The target is an antibiotic biosynthesis monooxygenase from Alphaproteobacteria.

Target sequence: MTLKIIVMIETKPGQRAACVEALKRLFDRLSVNPDSLNTKVLLGVDDTGVALVEEWNMTPDAFGRFMANDPAYATFEIEAGAMIAARHVLLSAGEPTWQHQG

Starting nanobody binder, numbered sequentially along the chain: QVQLVETGGGLVQAGGSLRLSCAASGNISSIMMMGWYRQAPGKQRELVAAILQGGAAAYADSVQGRFTISRDNAKNAVYLQMNSLTPEDTAVYFCNALRWDRGRFYTMRDYWGQGTQVTVSS

Predicted starting complex, target first:
């Protein structure tokens, strides 16, 4: 089962570039886990928005336990927690309800 | 809601030790991480130690080897043992909890204590 995770981060002014570098380090550390399938980091069209699109071979509950136990997340917060003004997360499990074949 | 109550701040001579405590109450079941931020006058707030629900910890380089964060899950409390203190450690220290809301809208929110002053004299 593939877990899709969409994260929307608003950084504090002037902090986006540093936050993105910390996110790259986070996902470098996480990528050694074979259940991390892929991650994309997207810049918002404004100066403070960052979006993550992640895919994991985990259930939502397994991901929650993973996030609560993997030290890479604590390291990320040390590096970038103070740079972040807001964050929102959507978890989606299962196949797409609809997909257009272009 | 999460409430955080800090204790243990005070005045100490350089080279001394202090132990900060933070008790969490309220809706604590989804706390993913707790930690200690500090803010000196005129400086940005920085996270100096963090501990995950599962017990893994991380530290800022400036405190690595001198500070130890620990947690007591039965009391829903975290502690910061601060050794070998220097005047540069003088700051207001804030307990922080990062809580994951797993309802219909997943949101990760920070919760803060009121802060406790640590002053290290030379």

All structures and binding outcomes here are computed predictions rather than measurements.

## Variant 1: Y106->I

If we introduce Y106->I into the binder's CDR3, predicted binding holds steady, and the starting design remains the parent sequence. Isoleucine loses the packing against target L91 but keeps the backbone hydrogen bond to V89, which needs no particular side chain.

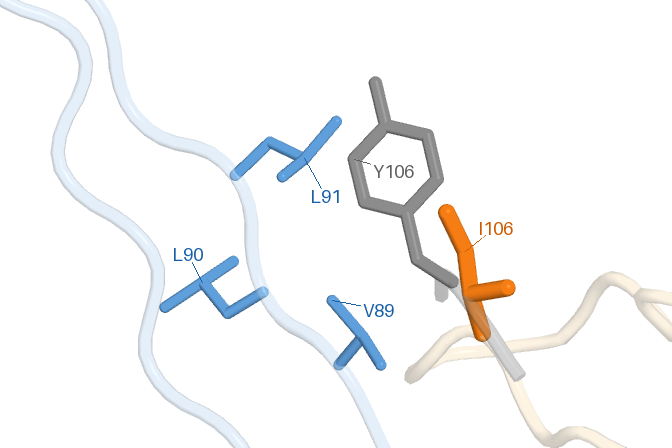
Y106->I, with the old side chain gray, the new one orange and target V89, L90 and L91 blue. Throughout, dashed lines are the polar contacts of just the one model drawn; a bond that most other predictions lack is treated as absent in the text.

## Variant 2: L52->Y

With L52->Y in CDR2, predicted binding is greatly diminished. The leucine rests against target A68, N69, D70 and A74. The tyrosine variant cannot be placed reliably on the target, so crowding by the ring is only an inference.

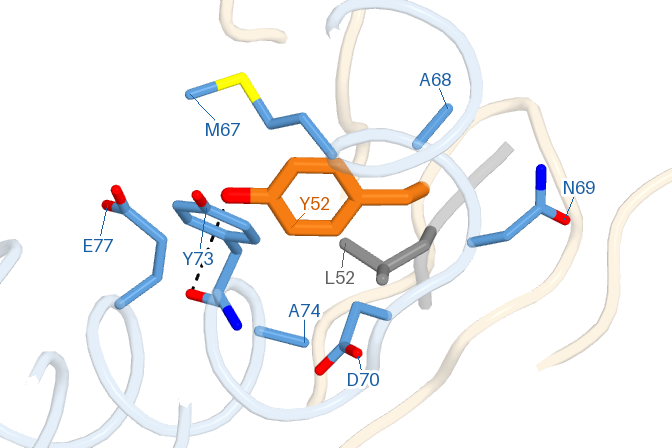
L52->Y near target A68, N69, D70 and A74.

## Variant 3: L52->F, M108->L

Introducing L52->F and M108->L sharply decreases predicted affinity. In the parent sequence, M108 of CDR3 lies against target M67 and R87. No dependable complex emerges, and the effects of the substitutions cannot be separated.

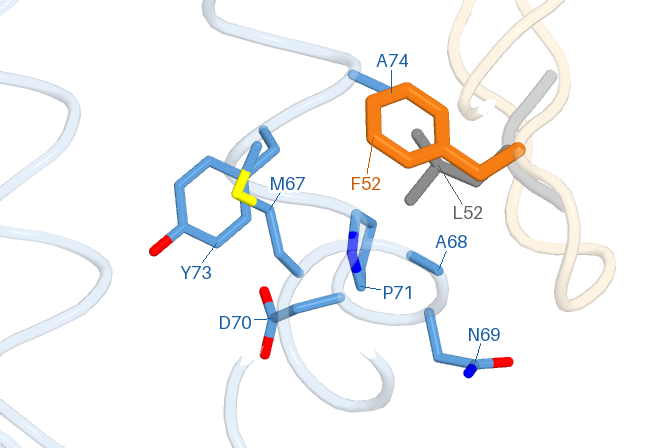
L52->F near target A68, N69, D70 and A74.

## Variant 4: L52->F, F105->Y

If we introduce L52->F and F105->Y, we expect much looser binding. F52 trades target N69 and D70 for Y73 and E77, while CDR3 position 105, previously without a stable partner, reaches target L90. Binder L98 and M108 lose target E77 and M67 respectively, suggesting a wider disturbance.

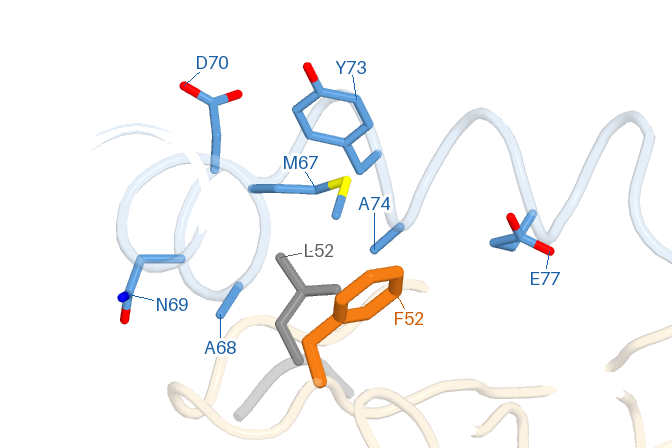
L52->F beside target A68, Y73, A74 and E77.

## Variant 5: M32->Y, T107->E

With M32->Y in CDR1 and T107->E in CDR3, predicted binding is enhanced, and both enter the parent sequence. M32 leans on target M67 and A68; tyrosine stays against M67 and adds a hydrogen bond to its backbone. E107 settles against target H88, which threonine only grazes. Either change could account for the gain.

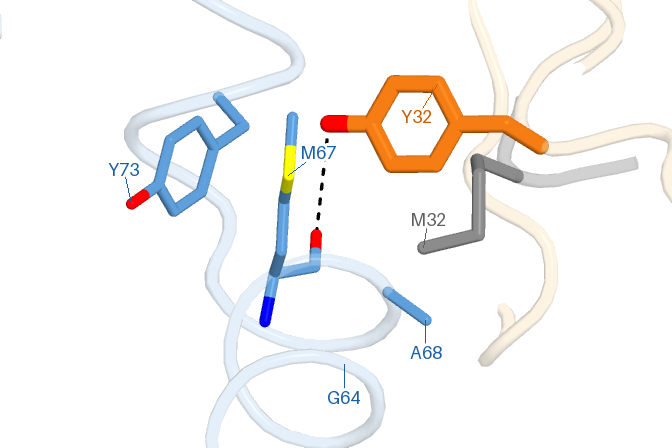
M32->Y near target G64, M67, A68 and Y73.

## Variant 6: L52->G, A56->S

Introducing L52->G and A56->S into CDR2 decreases predicted affinity. Glycine gives up leucine's packing against target A68, N69 and A74, and binder Y32 loses its hydrogen bond. S56 stays on target P71 and bonds to the N69 backbone, apparently too little to compensate.

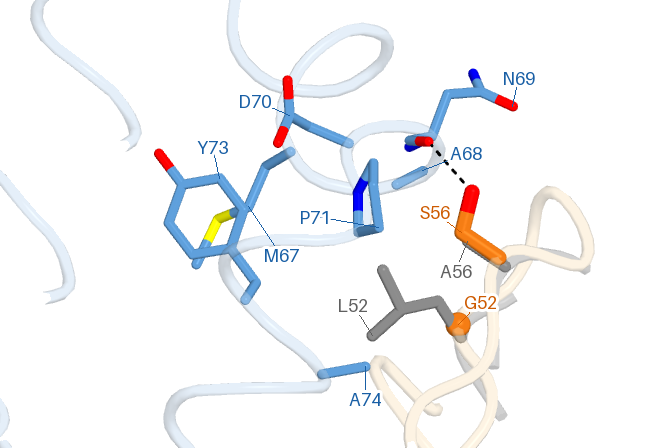
L52->G and A56->S near target A68, N69, P71 and A74.

## Variant 7: I28->T, E107->T

If we introduce I28->T and E107->T, modelled binding stays level, and neither is kept. CDR1 position 28 has no lasting target contact either way. The restored T107 both packs against and hydrogen-bonds to target H88, so glutamate seems dispensable here.

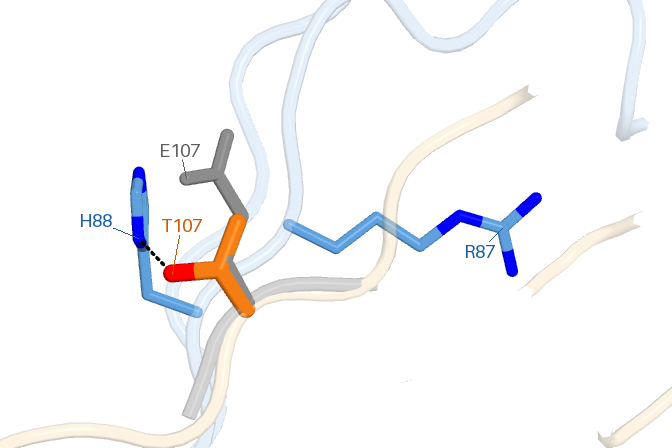
E107->T beside target R87 and H88.

## Variant 8: F105->Y

With F105->Y alone, predicted binding is preserved, and the parent sequence stands. Phenylalanine rests on target H88, whereas tyrosine just brushes H88 and V89. This tolerance points to L52->F as the likelier problem in variant 4.

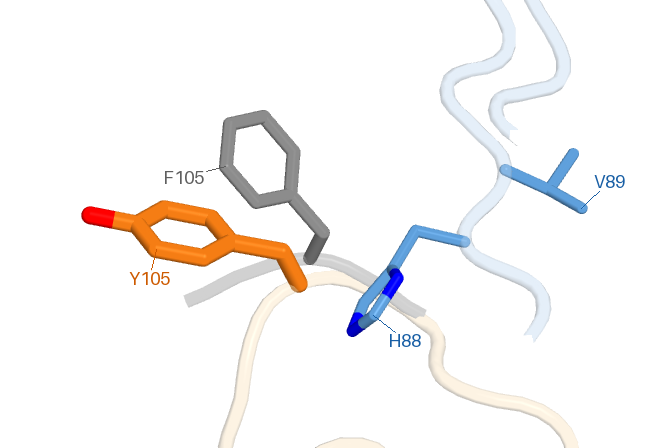
F105->Y beside target H88 and V89.

## Variant 9: M108->L

Introducing M108->L alone increases predicted affinity, and it joins the parent sequence. Both residues pack against target R87 and share a backbone hydrogen bond with it, so the contacts do not explain the gain. The result does suggest that L52->F drives the loss in variant 3.

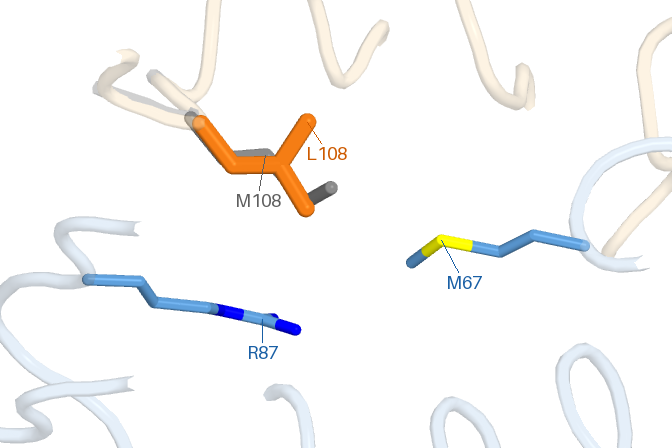
M108->L near target M67 and R87.

## Variant 10: Y32->L

If we introduce Y32->L, we expect steady binding, and Y32 stays. Leucine cannot hydrogen-bond to the target M67 backbone but still covers M67 and A68, while binder L98 picks up target R87. Hydrophobic packing may matter more at position 32 than the hydrogen bond.

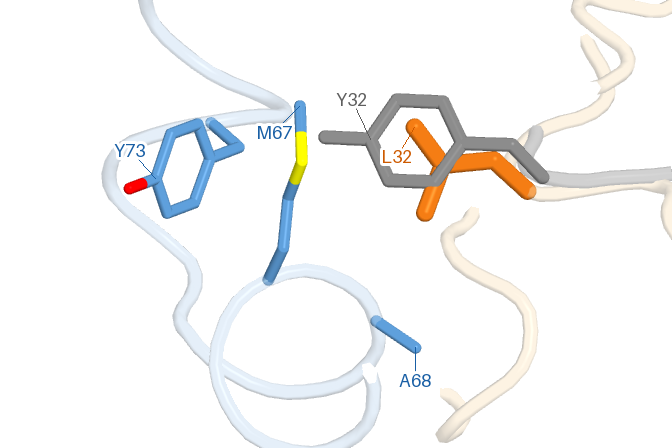
Y32->L near target M67, A68 and Y73.

## Variant 11: W100->F, L108->Y

With W100->F and L108->Y in CDR3, predicted binding is diminished. Tryptophan spans target M67 and V89, but the smaller phenylalanine reaches only M67. Y108 retains leucine's contacts with target R87, while binder L52 and L98 lose target N69 and E77 respectively. Either substitution could be responsible.

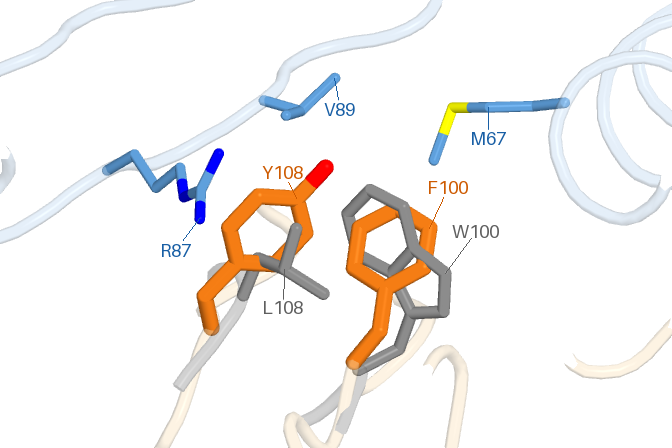
W100->F and L108->Y near target M67, R87 and V89.

## Variant 12: Y32->N

Introducing Y32->N decreases predicted affinity. Asparagine loses the hydrogen bond and hardly reaches target M67 and A68. Since leucine is tolerated, asparagine is probably too short and polar for this nonpolar patch.

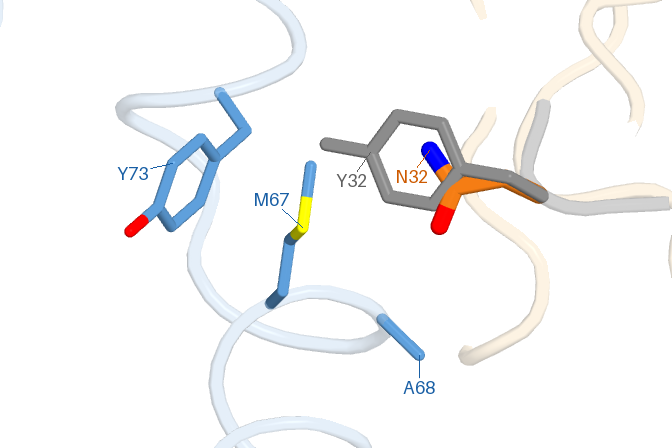
Y32->N near target M67, A68 and Y73.

## Variant 13: L52->Y, F105->Y

If we introduce L52->Y and F105->Y, the prediction is far looser binding. In the parent sequence, L52 sits against target A68, N69 and A74, while F105 skims V89 and L90. The variant has no trustworthy bound arrangement, but the earlier single substitutions implicate Y52.

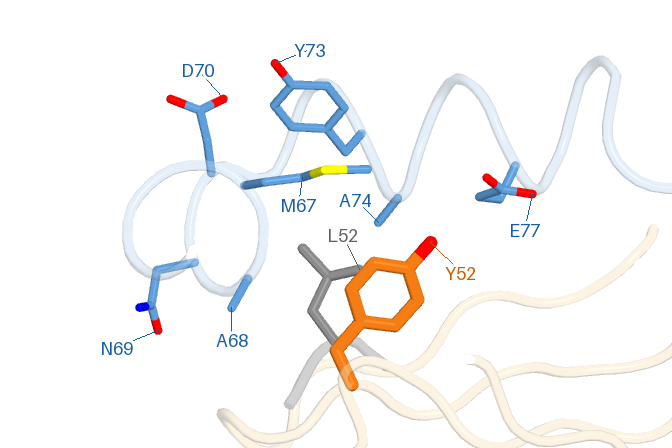
L52->Y beside target A68, N69, Y73 and A74.

## Variant 14: Q53->S, A57->M

With Q53->S and A57->M in CDR2, predicted binding is enhanced, and both are carried into the parent sequence. Position 53 only grazes target A68 before and after, and M57 adds a faint touch on target P71 to alanine's on A74. Packing against target N69 passes from binder L52 to A56. These small shifts neither explain the gain nor single out one substitution.

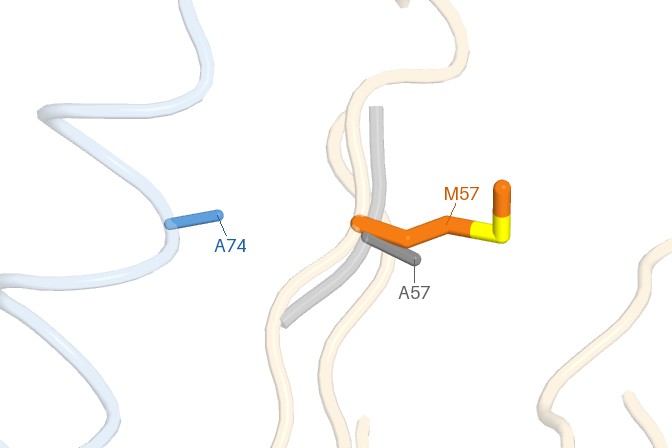
A57->M beside target A74.

## Variant 15: A58->S

Introducing A58->S into CDR2 leaves predicted affinity about the same, and it is not kept. Serine stays on target A74 and adds packing and a hydrogen bond with T75. Losses elsewhere may offset this: binder R104 drops its salt bridge to target D61, and binder F105 leaves target G64 and L91.

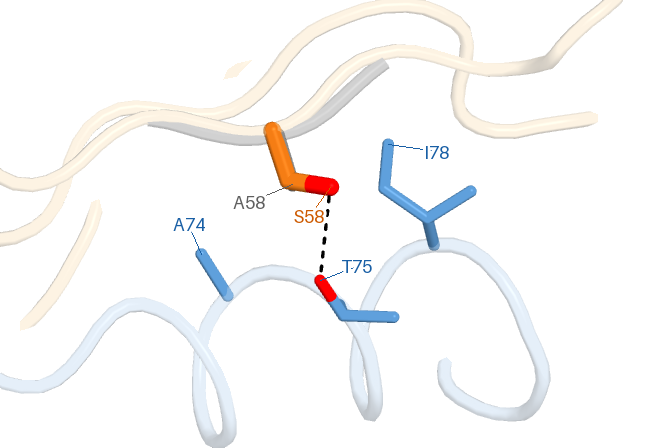
A58->S near target A74, T75 and I78.

## Variant 16: Y32->N, L98->E

If we introduce Y32->N and L98->E, we expect much looser binding. N32 again forfeits tyrosine's hold on target M67. In CDR3, E98 replaces leucine's packing against target R87 with a salt bridge, but also brings a negative charge close to target E77. That repulsion plausibly adds to the cost of N32.

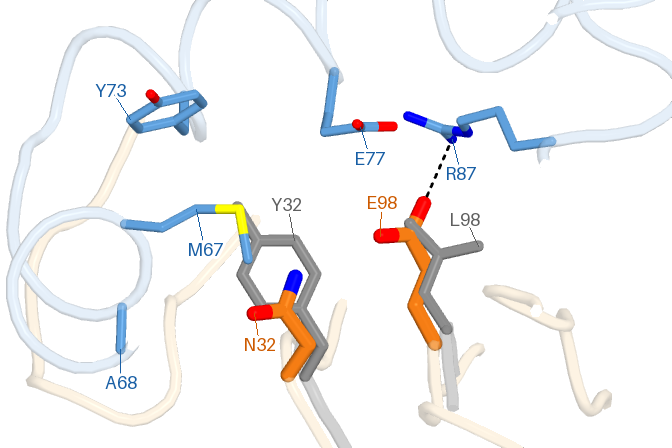
Y32->N and L98->E near target M67, A68, E77 and R87.

## Variant 17: A56->I

With A56->I, predicted binding is preserved, and the parent sequence keeps alanine. Both side chains lie against target N69 and P71, so the added bulk fits but finds no new partner.

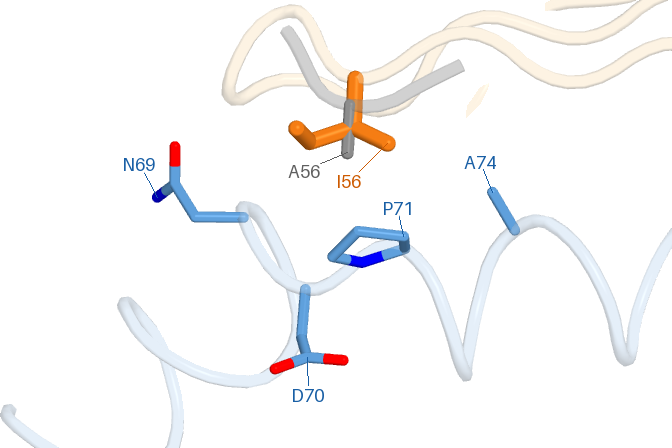
A56->I near target N69, D70, P71 and A74.

## Variant 18: L52->G

Introducing L52->G alone decreases predicted affinity. Leucine's packing against target A68, Y73 and A74 dwindles to a light touch on A68, probably leaving a gap. Binder Y32 also loses its hydrogen bond to target M67, and binder R104 its salt bridge to target D61.

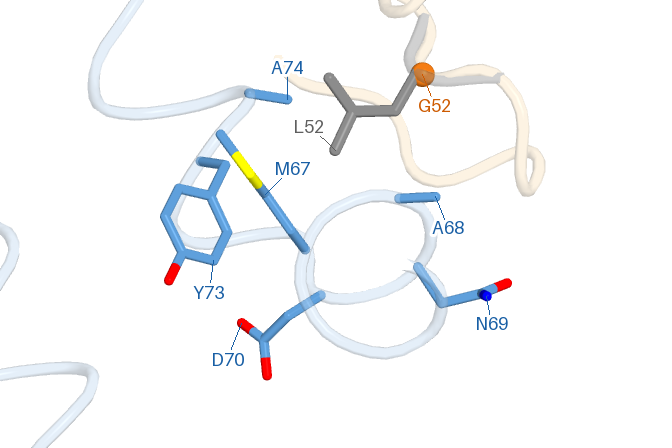
L52->G near target M67, A68, Y73 and A74.

## The final design

The best design is variant 14, which carries M32->Y, Q53->S, A57->M, T107->E and M108->L. It is predicted to bind far better than the start, with a confidently modelled interface.

Final sequence: QVQLVETGGGLVQAGGSLRLSCAASGNISSIYMMGWYRQAPGKQRELVAAILSGGAMAYADSVQGRFTISRDNAKNAVYLQMNSLTPEDTAVYFCNALRWDRGRFYELRDYWGQGTQVTVSS

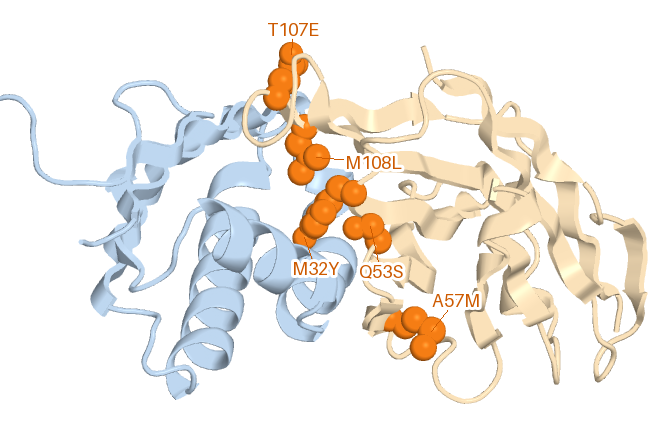
The final complex, with the target pale blue, the binder pale orange and side chains that differ from the start as orange spheres.

## What this target wants

On the target's helical surface, the predictions favor hydrophobic side chains of fitting size. Binder position 52 does best with leucine against target A68, Y73 and A74. Position 32 suits tyrosine or leucine against target M67. Binder M33, Y37 and L47 cover target E77, I78 and A82, and binder G54 bonds to the target A68 backbone, though these positions are untested.

Along the target's strand, binder positions 106 and 108 form backbone hydrogen bonds with V89 and R87, and leucine is favored over methionine at 108. The predictions also favor keeping binder L98 and W100 and adopting S53 with M57, although that evidence comes only from paired substitutions. Binder positions 56, 58, 105, 106 and 107 tolerate some change, and an extra hydrogen bond need not bring a gain.

In the binder, the predictions argue most strongly against an aromatic ring at 52, and also against glycine there, asparagine at 32, and probably a negative charge at 98 beside target E77.